A minibinder against ketohydroxyglutarate aldolase

An arginine in a loop just past the target's last strand is the landmark of this site, offering a binder both its long side chain and its backbone. Beside it lies a patch of valines and leucines with a charged rim. The target is ketohydroxyglutarate aldolase from Pseudonocardiaceae, possibly a single domain of it, and the binder is a helical protein of 89 residues.

Target sequence: MAGRVLVSVADGHAIDDVAAACSAAGLQVEKVLRGVGVVVGTCDDEHRDGLSAVTGVGAVEPDREVRLDPPDSGVQ

Starting binder: SMLMRLLRAARRLVETTPVFDDRAFSTLKILLVKMYDVRTERRAELGAGGGEEIKRDERVVKEFEATLKEGKERVAAYRAARAAAQNNQ

A model of the two together, with the target as the first chain:
Amino acid sequence: MAGRVLVSVADGHAIDDVAAACSAAGLQVEKVLRGVGVVVGTCDDEHRDGLSAVTGVGAVEPDREVRLDPPDSGVQ
Amino acid sequence: SMLMRLLRAARRLVETTPVFDDRAFSTLKILLVKMYDVRTERRAELGAGGGEEIKRDERVVKEFEATLKEGKERVAAYRAARAAAQNNQ
């Protein structure tokens, strides 16, 4: 099953080089967020461990739902 | 707006999490990606004529990026403190 993942790029590595290496390891690159050092893409679960081994990859994290606060009641 | 709700969630996470560990930072990164998704949708909806809304959105985006920077510093401090504790065993 393929899922969206966030790949954090370690300091001292060029994000474009890391993105290319991740693509070769099975990541379908969607976005390269240069200002924050994150590559977003889609990867089969089988390939996620391989992404972690790519030089310059700090962390590989699945995209997951995050709960937001309900709309404010006017307290502010 | 959804961008403001995402920013508020990111700010609350950074400001109110007593131990800002790797999971907290993971949550912050996920919020950032959702923020960019929303910005893309809004850009498509607004089209070329949405100049003032685009400027307003971009100010929120910059605050979000600054919030991520704060979180990155917080998790780095956590990792350093944990490493120091292990060395003192």

All structures and effects described here are model predictions, untested by experiment.

The binder's second helix runs across the site, with Ser26, Thr27 and Ile30 meeting that arginine, target Arg64, and Val33 resting on target Leu6 and Val40. The first helix meets the target's tail around Leu68, and the third touches target Val36. Each mutant is made from the current lead, initially the starting binder, and compared with it.

The first mutant combines Arg5 to Met, Arg23 to Tyr and Asp37 to Glu. Binder Arg5 touches target Leu68 and the Asp69 backbone, Arg23 sits near the like-charged target Arg64, and Asp37 pairs with target Arg4 and Lys31, close to Glu30. Predicted binding is about the same. Met5 lies on target Pro71, Tyr23 packs against and hydrogen bonds to Arg64, and Glu37 keeps only the Arg4 bridge. Binder Ile30 gains contact with target Asp63, while Ser26 and Lys34 lose their links to target Glu61 and Asp63, so gains and losses may cancel.

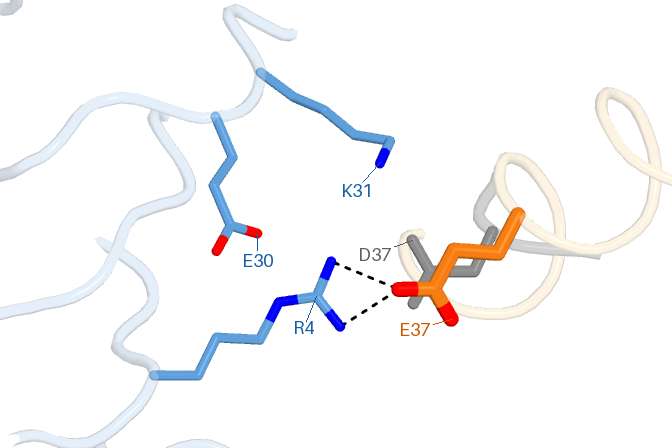
Binder Asp37 to Glu near target Arg4, Glu30 and Lys31, with the old side chain gray, the new one orange and target residues blue. In every panel, a dashed line is a polar contact in that particular model; a bond that most other predictions lack is treated as absent in the text.

Leu32 to Phe enlarges a second-helix residue that rests on target Val36. By the model, the mutant is about as likely to bind as the lead. The ring lies against target Leu33 instead, apparently trading one hydrophobic contact for another.

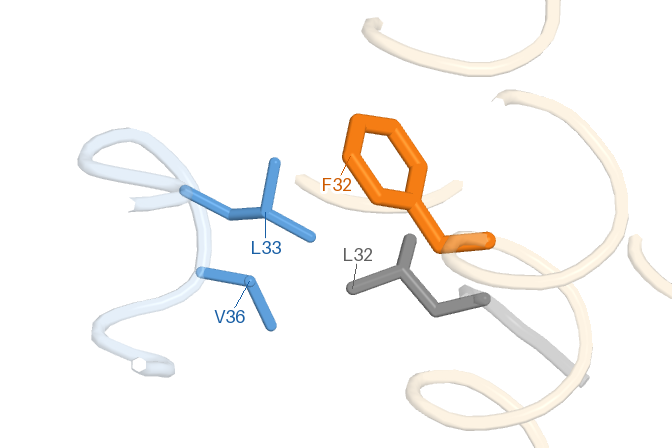
Binder Leu32 to Phe, with target Leu33 and Val36.

Leu32 to Met puts a flexible, unbranched chain at the same contact with target Val36. Predicted binding hardly moves. Met32 keeps that contact and binder Lys29 now also reaches Val36, but the extra packing seems to count for little.

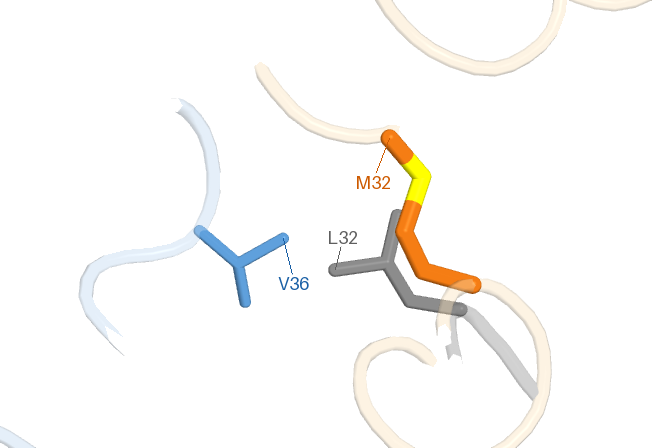
Binder Leu32 to Met beside target Val36.

In the third helix, Glu65 to Tyr replaces a residue with no consistent partner on the target. The mutant is expected to bind much as before. The tyrosine finds no lasting partner either, which probably explains the indifference.

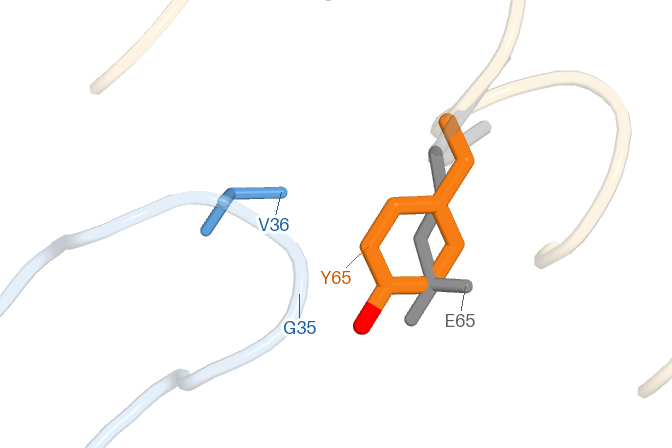
Binder Glu65 to Tyr, with target Gly35 and Val36.

Lys29 to Arg, Met35 to Phe and Val38 to Ile come together in the second helix. Lys29 hydrogen bonds to target Ser8 and pairs with Glu61, while the other two stay clear of the target. Predicted binding is essentially unchanged. Arg29 makes the same interactions, and Phe35 and Ile38 remain unengaged, suggesting that either long, positive side chain serves at position 29.

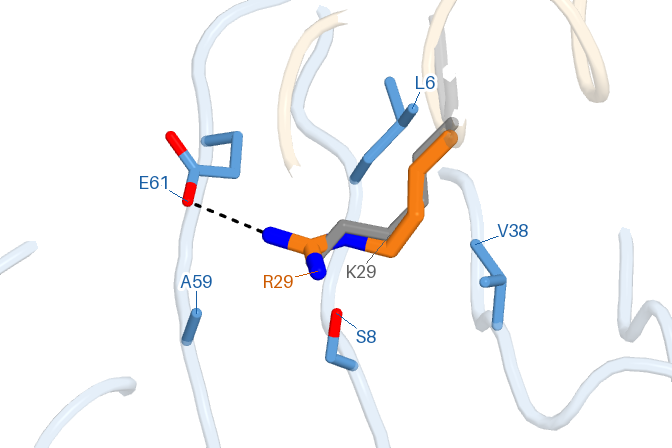
Binder Lys29 to Arg among target Leu6, Ser8, Val38, Ala59 and Glu61.

Arg23 to Asp reverses a positive binder charge lying close to target Arg64. The model finds this mutant no more or less likely to bind. An acid might be expected to pair with the arginine, but Asp23 only grazes it, perhaps being too short to form a salt bridge from here.

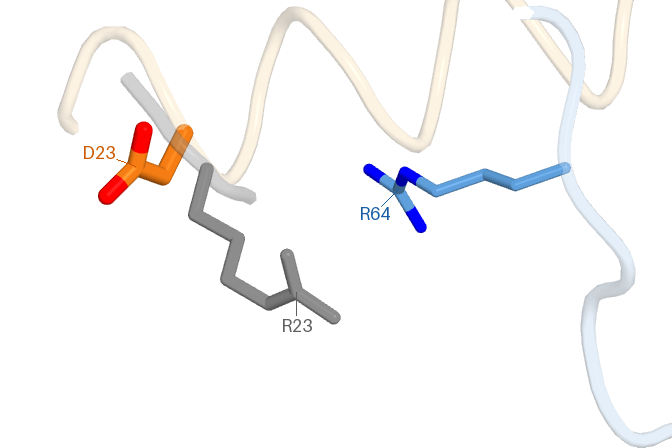
Binder Arg23 to Asp beside target Arg64.

Leu31 to Tyr places an aromatic ring where the binder leans on target Val66. Expected binding strength stays level. Tyr31 keeps Val66, reaches target Leu68 and hydrogen bonds to the Arg67 backbone, but binder Thr27 loses its own contact with Val66, which may offset the gain.

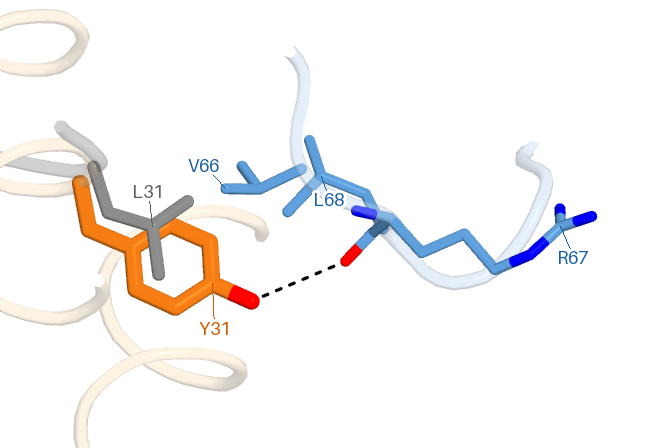
Binder Leu31 to Tyr, with target Val66, Arg67 and Leu68.

Leu31 to Gln makes that same neighbor of target Val66 polar. Predicted binding is again similar to the lead's. Gln31 still lies against the valine, presumably through its methylene groups, so the position does not seem to need a fully hydrophobic residue.

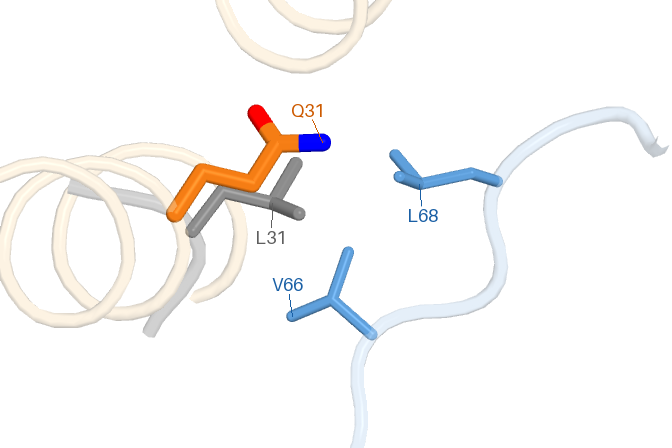
Binder Leu31 to Gln, with target Val66 and Leu68.

The next mutant carries Arg8 to Phe, Arg12 to Leu and Val33 to Glu. The first-helix arginines form salt bridges with target Asp72 and Asp69, respectively, and Val33 sits on target Leu6 and Val40. This design is far less likely to bind, by the model, and is set aside. It cannot be placed reliably on the target, so its contacts are unknown. Pressing a carboxylate onto a hydrophobic patch is a plausible cause, though the simultaneous loss of the arginines prevents blaming Glu33 alone.

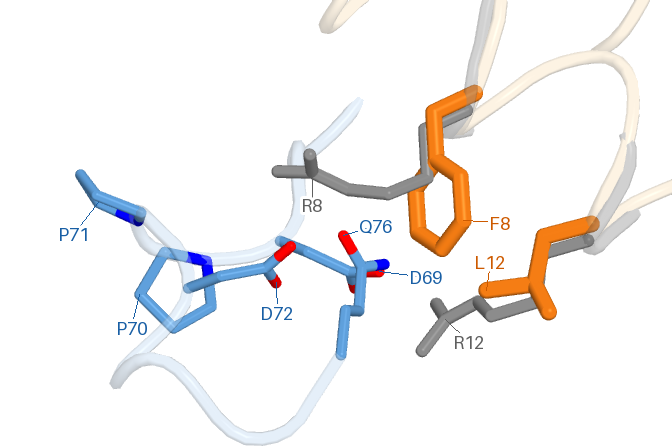
Binder Arg8 to Phe and Arg12 to Leu, overlaid on the lead's pose, with target Asp69, Pro70, Pro71, Asp72 and Gln76.

Arg12 to Asn changes only the binder's salt-bridge partner for target Asp69. There is no appreciable change in predicted binding. Asn12 makes no persistent contact, so this bridge to the target's tail looks dispensable.

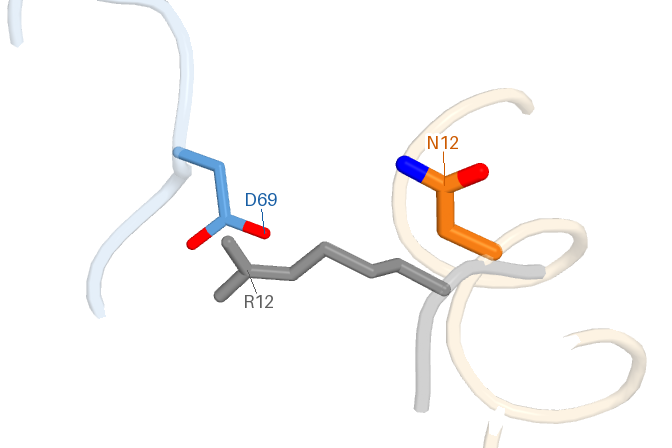
Binder Arg12 to Asn near target Asp69.

Arg5 to Pro, Leu31 to Ile and Leu32 to Asp alter the binder's contacts with target Leu68 and Asp69, with Val66, and with Val36, respectively. The mutant is expected to be about as strong a binder as the lead. Ile31 holds on to Val66, while Pro5 and Asp32 merely brush the target. Binder Val33 and Tyr36 pick up target Leu33 and Lys31, and Thr27 slips off Val66, so a small adjustment of the helix may compensate.

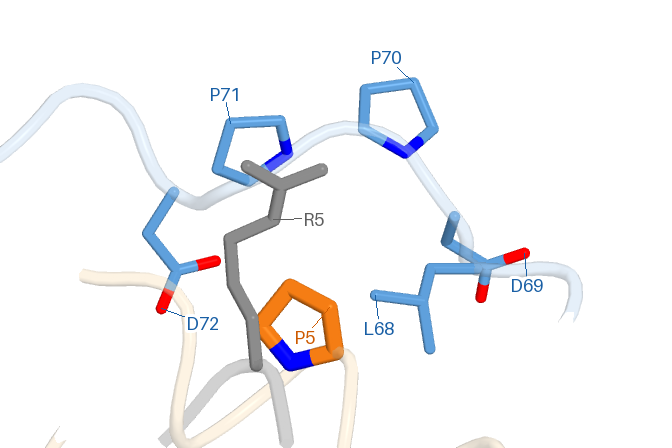
Binder Arg5 to Pro, with the target stretch from Leu68 to Asp72.

Thr40 to Trp puts a large ring farther along the second helix, where the threonine has no regular contact with the target. Predicted binding stays where it was. The tryptophan also fails to settle on the target, so bulk alone appears to offer nothing here.

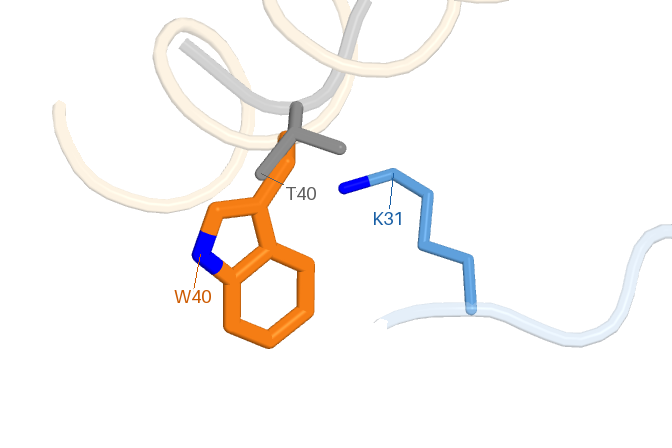
Binder Thr40 to Trp near target Lys31.

Thr27 to Met replaces a binder residue that hydrogen bonds to target Arg64 and touches Val66. By the model, binding is about equally likely, and the starting binder remains the current lead. Met27 keeps the packing without the hydrogen bond, which suggests that this bond is not essential.

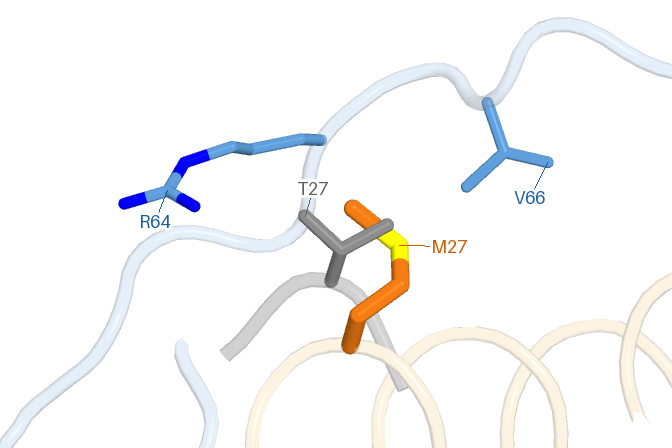
Binder Thr27 to Met, with target Arg64 and Val66.

Arg8 to Lys, Thr40 to Asp and Leu68 to Phe span all three helices. Binder Arg8 pairs with target Asp72, Thr40 is unengaged, and binder Leu68 rests on target Val36. Predicted binding is stronger, and this mutant becomes the current lead. Lys8 gives up the bridge, Phe68 stays on Val36, and Asp40 forms a new salt bridge with target Lys31. That charge pair, which neither threonine nor tryptophan can make, is an attractive explanation, but this mutant cannot apportion the credit.

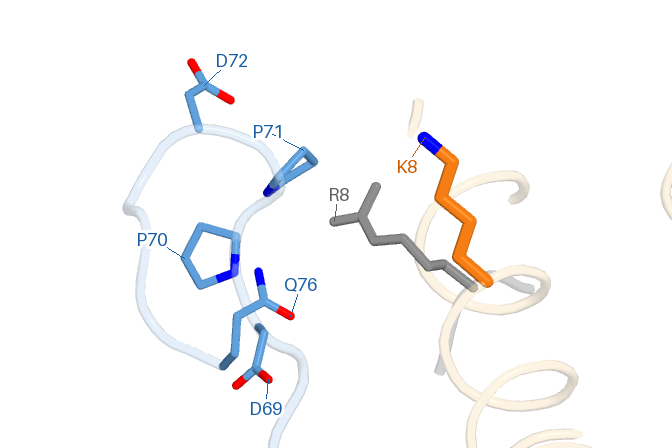
Binder Arg8 to Lys, with target Asp69, Pro70, Pro71, Asp72 and Gln76.

Lys8 to Arg restores the original binder residue in place of a lysine with no stable target contact. The mutant is expected to bind about as well, so the lead keeps Lys8. The arginine only skims target Pro70. The preceding gain therefore probably comes from Asp40, Phe68 or both.

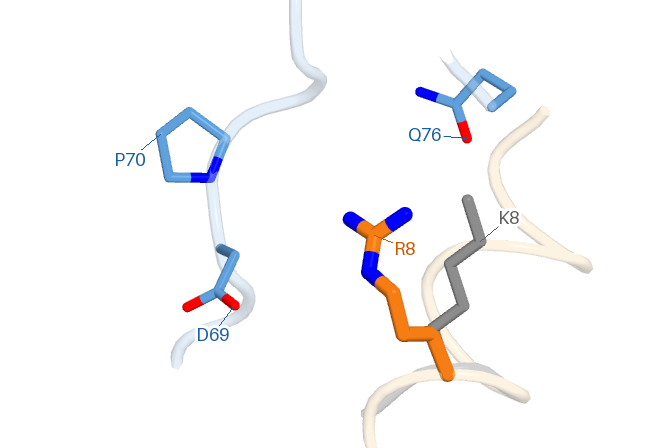
Binder Lys8 to Arg, with target Asp69, Pro70 and Gln76.

Arg5 to Lys keeps the charge of a binder residue that, in the current lead, lies against target Leu68 and Pro71. The mutant is more likely to bind, by the model, and takes over as lead. Yet Lys5 has no enduring contact, and binder Arg12 loses its bridge to target Asp69. The contacts do not explain this improvement.

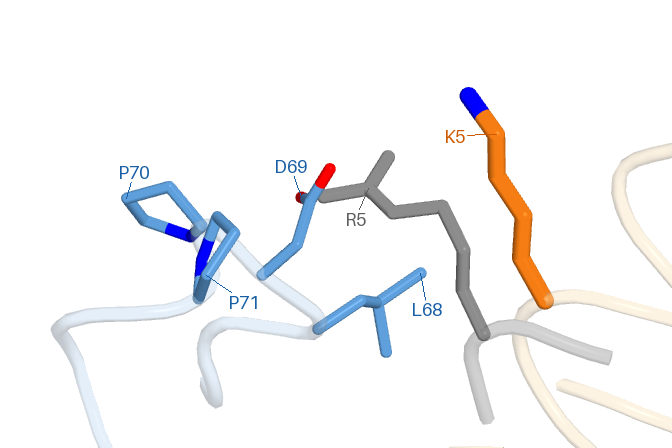
Binder Arg5 to Lys, with target Leu68, Asp69, Pro70 and Pro71.

Asp40 to Lys reverses the binder charge paired with target Lys31. Predicted binding is far weaker, and Asp40 stays. Lys40 finds no partner, and a bridge gained between binder Lys34 and target Asp63 does not make up the loss. The mutation likely turns attraction to Lys31 into repulsion, and because it is made alone, it is good evidence that charge matters here.

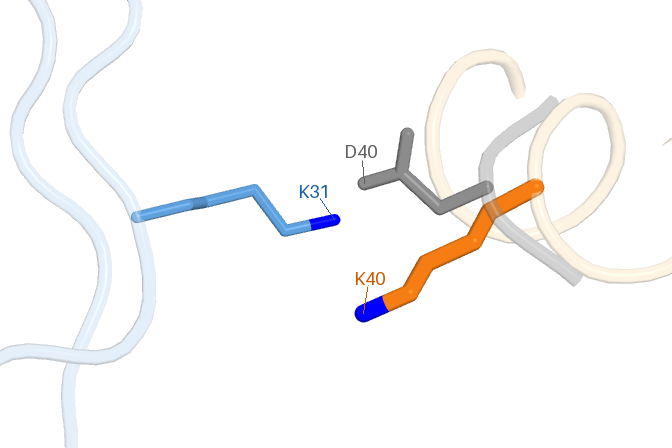
Binder Asp40 to Lys near target Lys31.

Leu32 to Ala trims the second-helix side chain on target Val36 to a methyl group. The result is expected to be a stronger binder and becomes the current lead. Ala32 still touches Val36, while binder Ile30 adds target Leu6 and Asp63, and binder Tyr36 adds target Val36. A small, helix-favoring residue may let the helix sit closer. That would fit the lack of gain, on the earlier lead, from bulky Phe and Met or charged Asp.

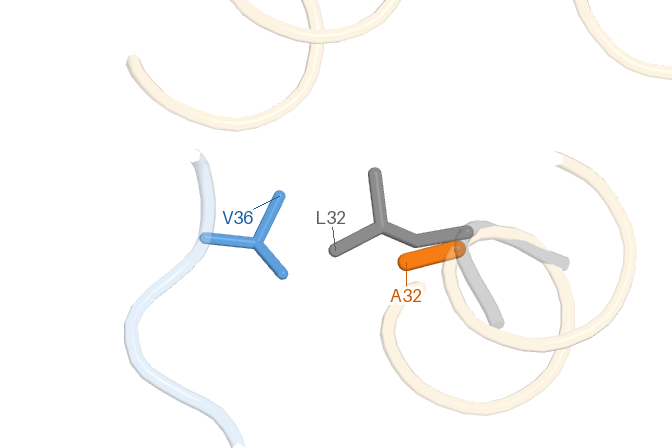
Binder Leu32 to Ala beside target Val36.

This design is the best of the series, with predicted binding far stronger than at the start. It carries Arg5 to Lys, Arg8 to Lys, Leu32 to Ala, Thr40 to Asp and Leu68 to Phe.

Final binder: SMLMKLLKAARRLVETTPVFDDRAFSTLKILAVKMYDVRDERRAELGAGGGEEIKRDERVVKEFEATFKEGKERVAAYRAARAAAQNNQ

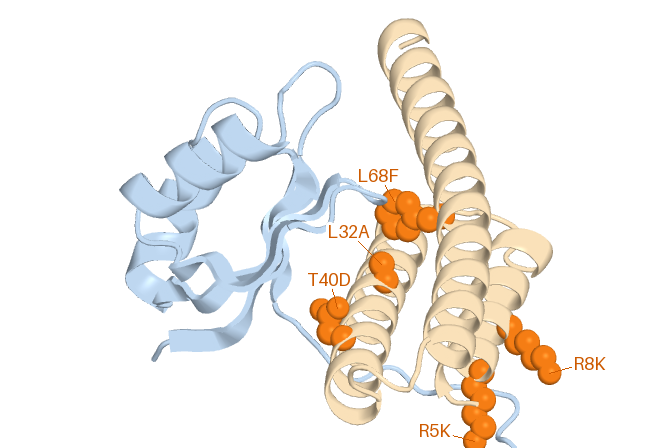
The final complex, with the target pale blue, the binder pale orange and side chains that differ from the start as orange spheres.

Against this target, the predictions favor a helix lying close against the hydrophobic patch. Binder Ile30 spans target Leu6, Arg64 and Val66, Val33 covers target Leu6 and Val40, and Tyr36 meets target Leu33 and Val36. Position 32 does best as a small alanine beside target Val36, which also receives binder Phe68, although that ring's own contribution is never isolated. Ile30 and Tyr36 are never varied, so their importance rests on contacts alone.

Around that core, the predictions favor complementary charge: acids at binder positions 37 and 40 facing the target's Arg4 and Lys31 region, and Lys or Arg at 29 for target Ser8 and Glu61. Binder Ser26 adds hydrogen bonds to target Glu61 and Arg64, and Lys72 pairs with target Asp11. Binder positions 23, 27, 31 and 65 tolerate the changes tried, the first helix's salt bridges to the target's tail appear optional, and Lys is preferred to Arg at position 5 for unclear reasons. The things to avoid are a positive charge at binder position 40, needless bulk at 32 and, less certainly, a charged side chain at 33.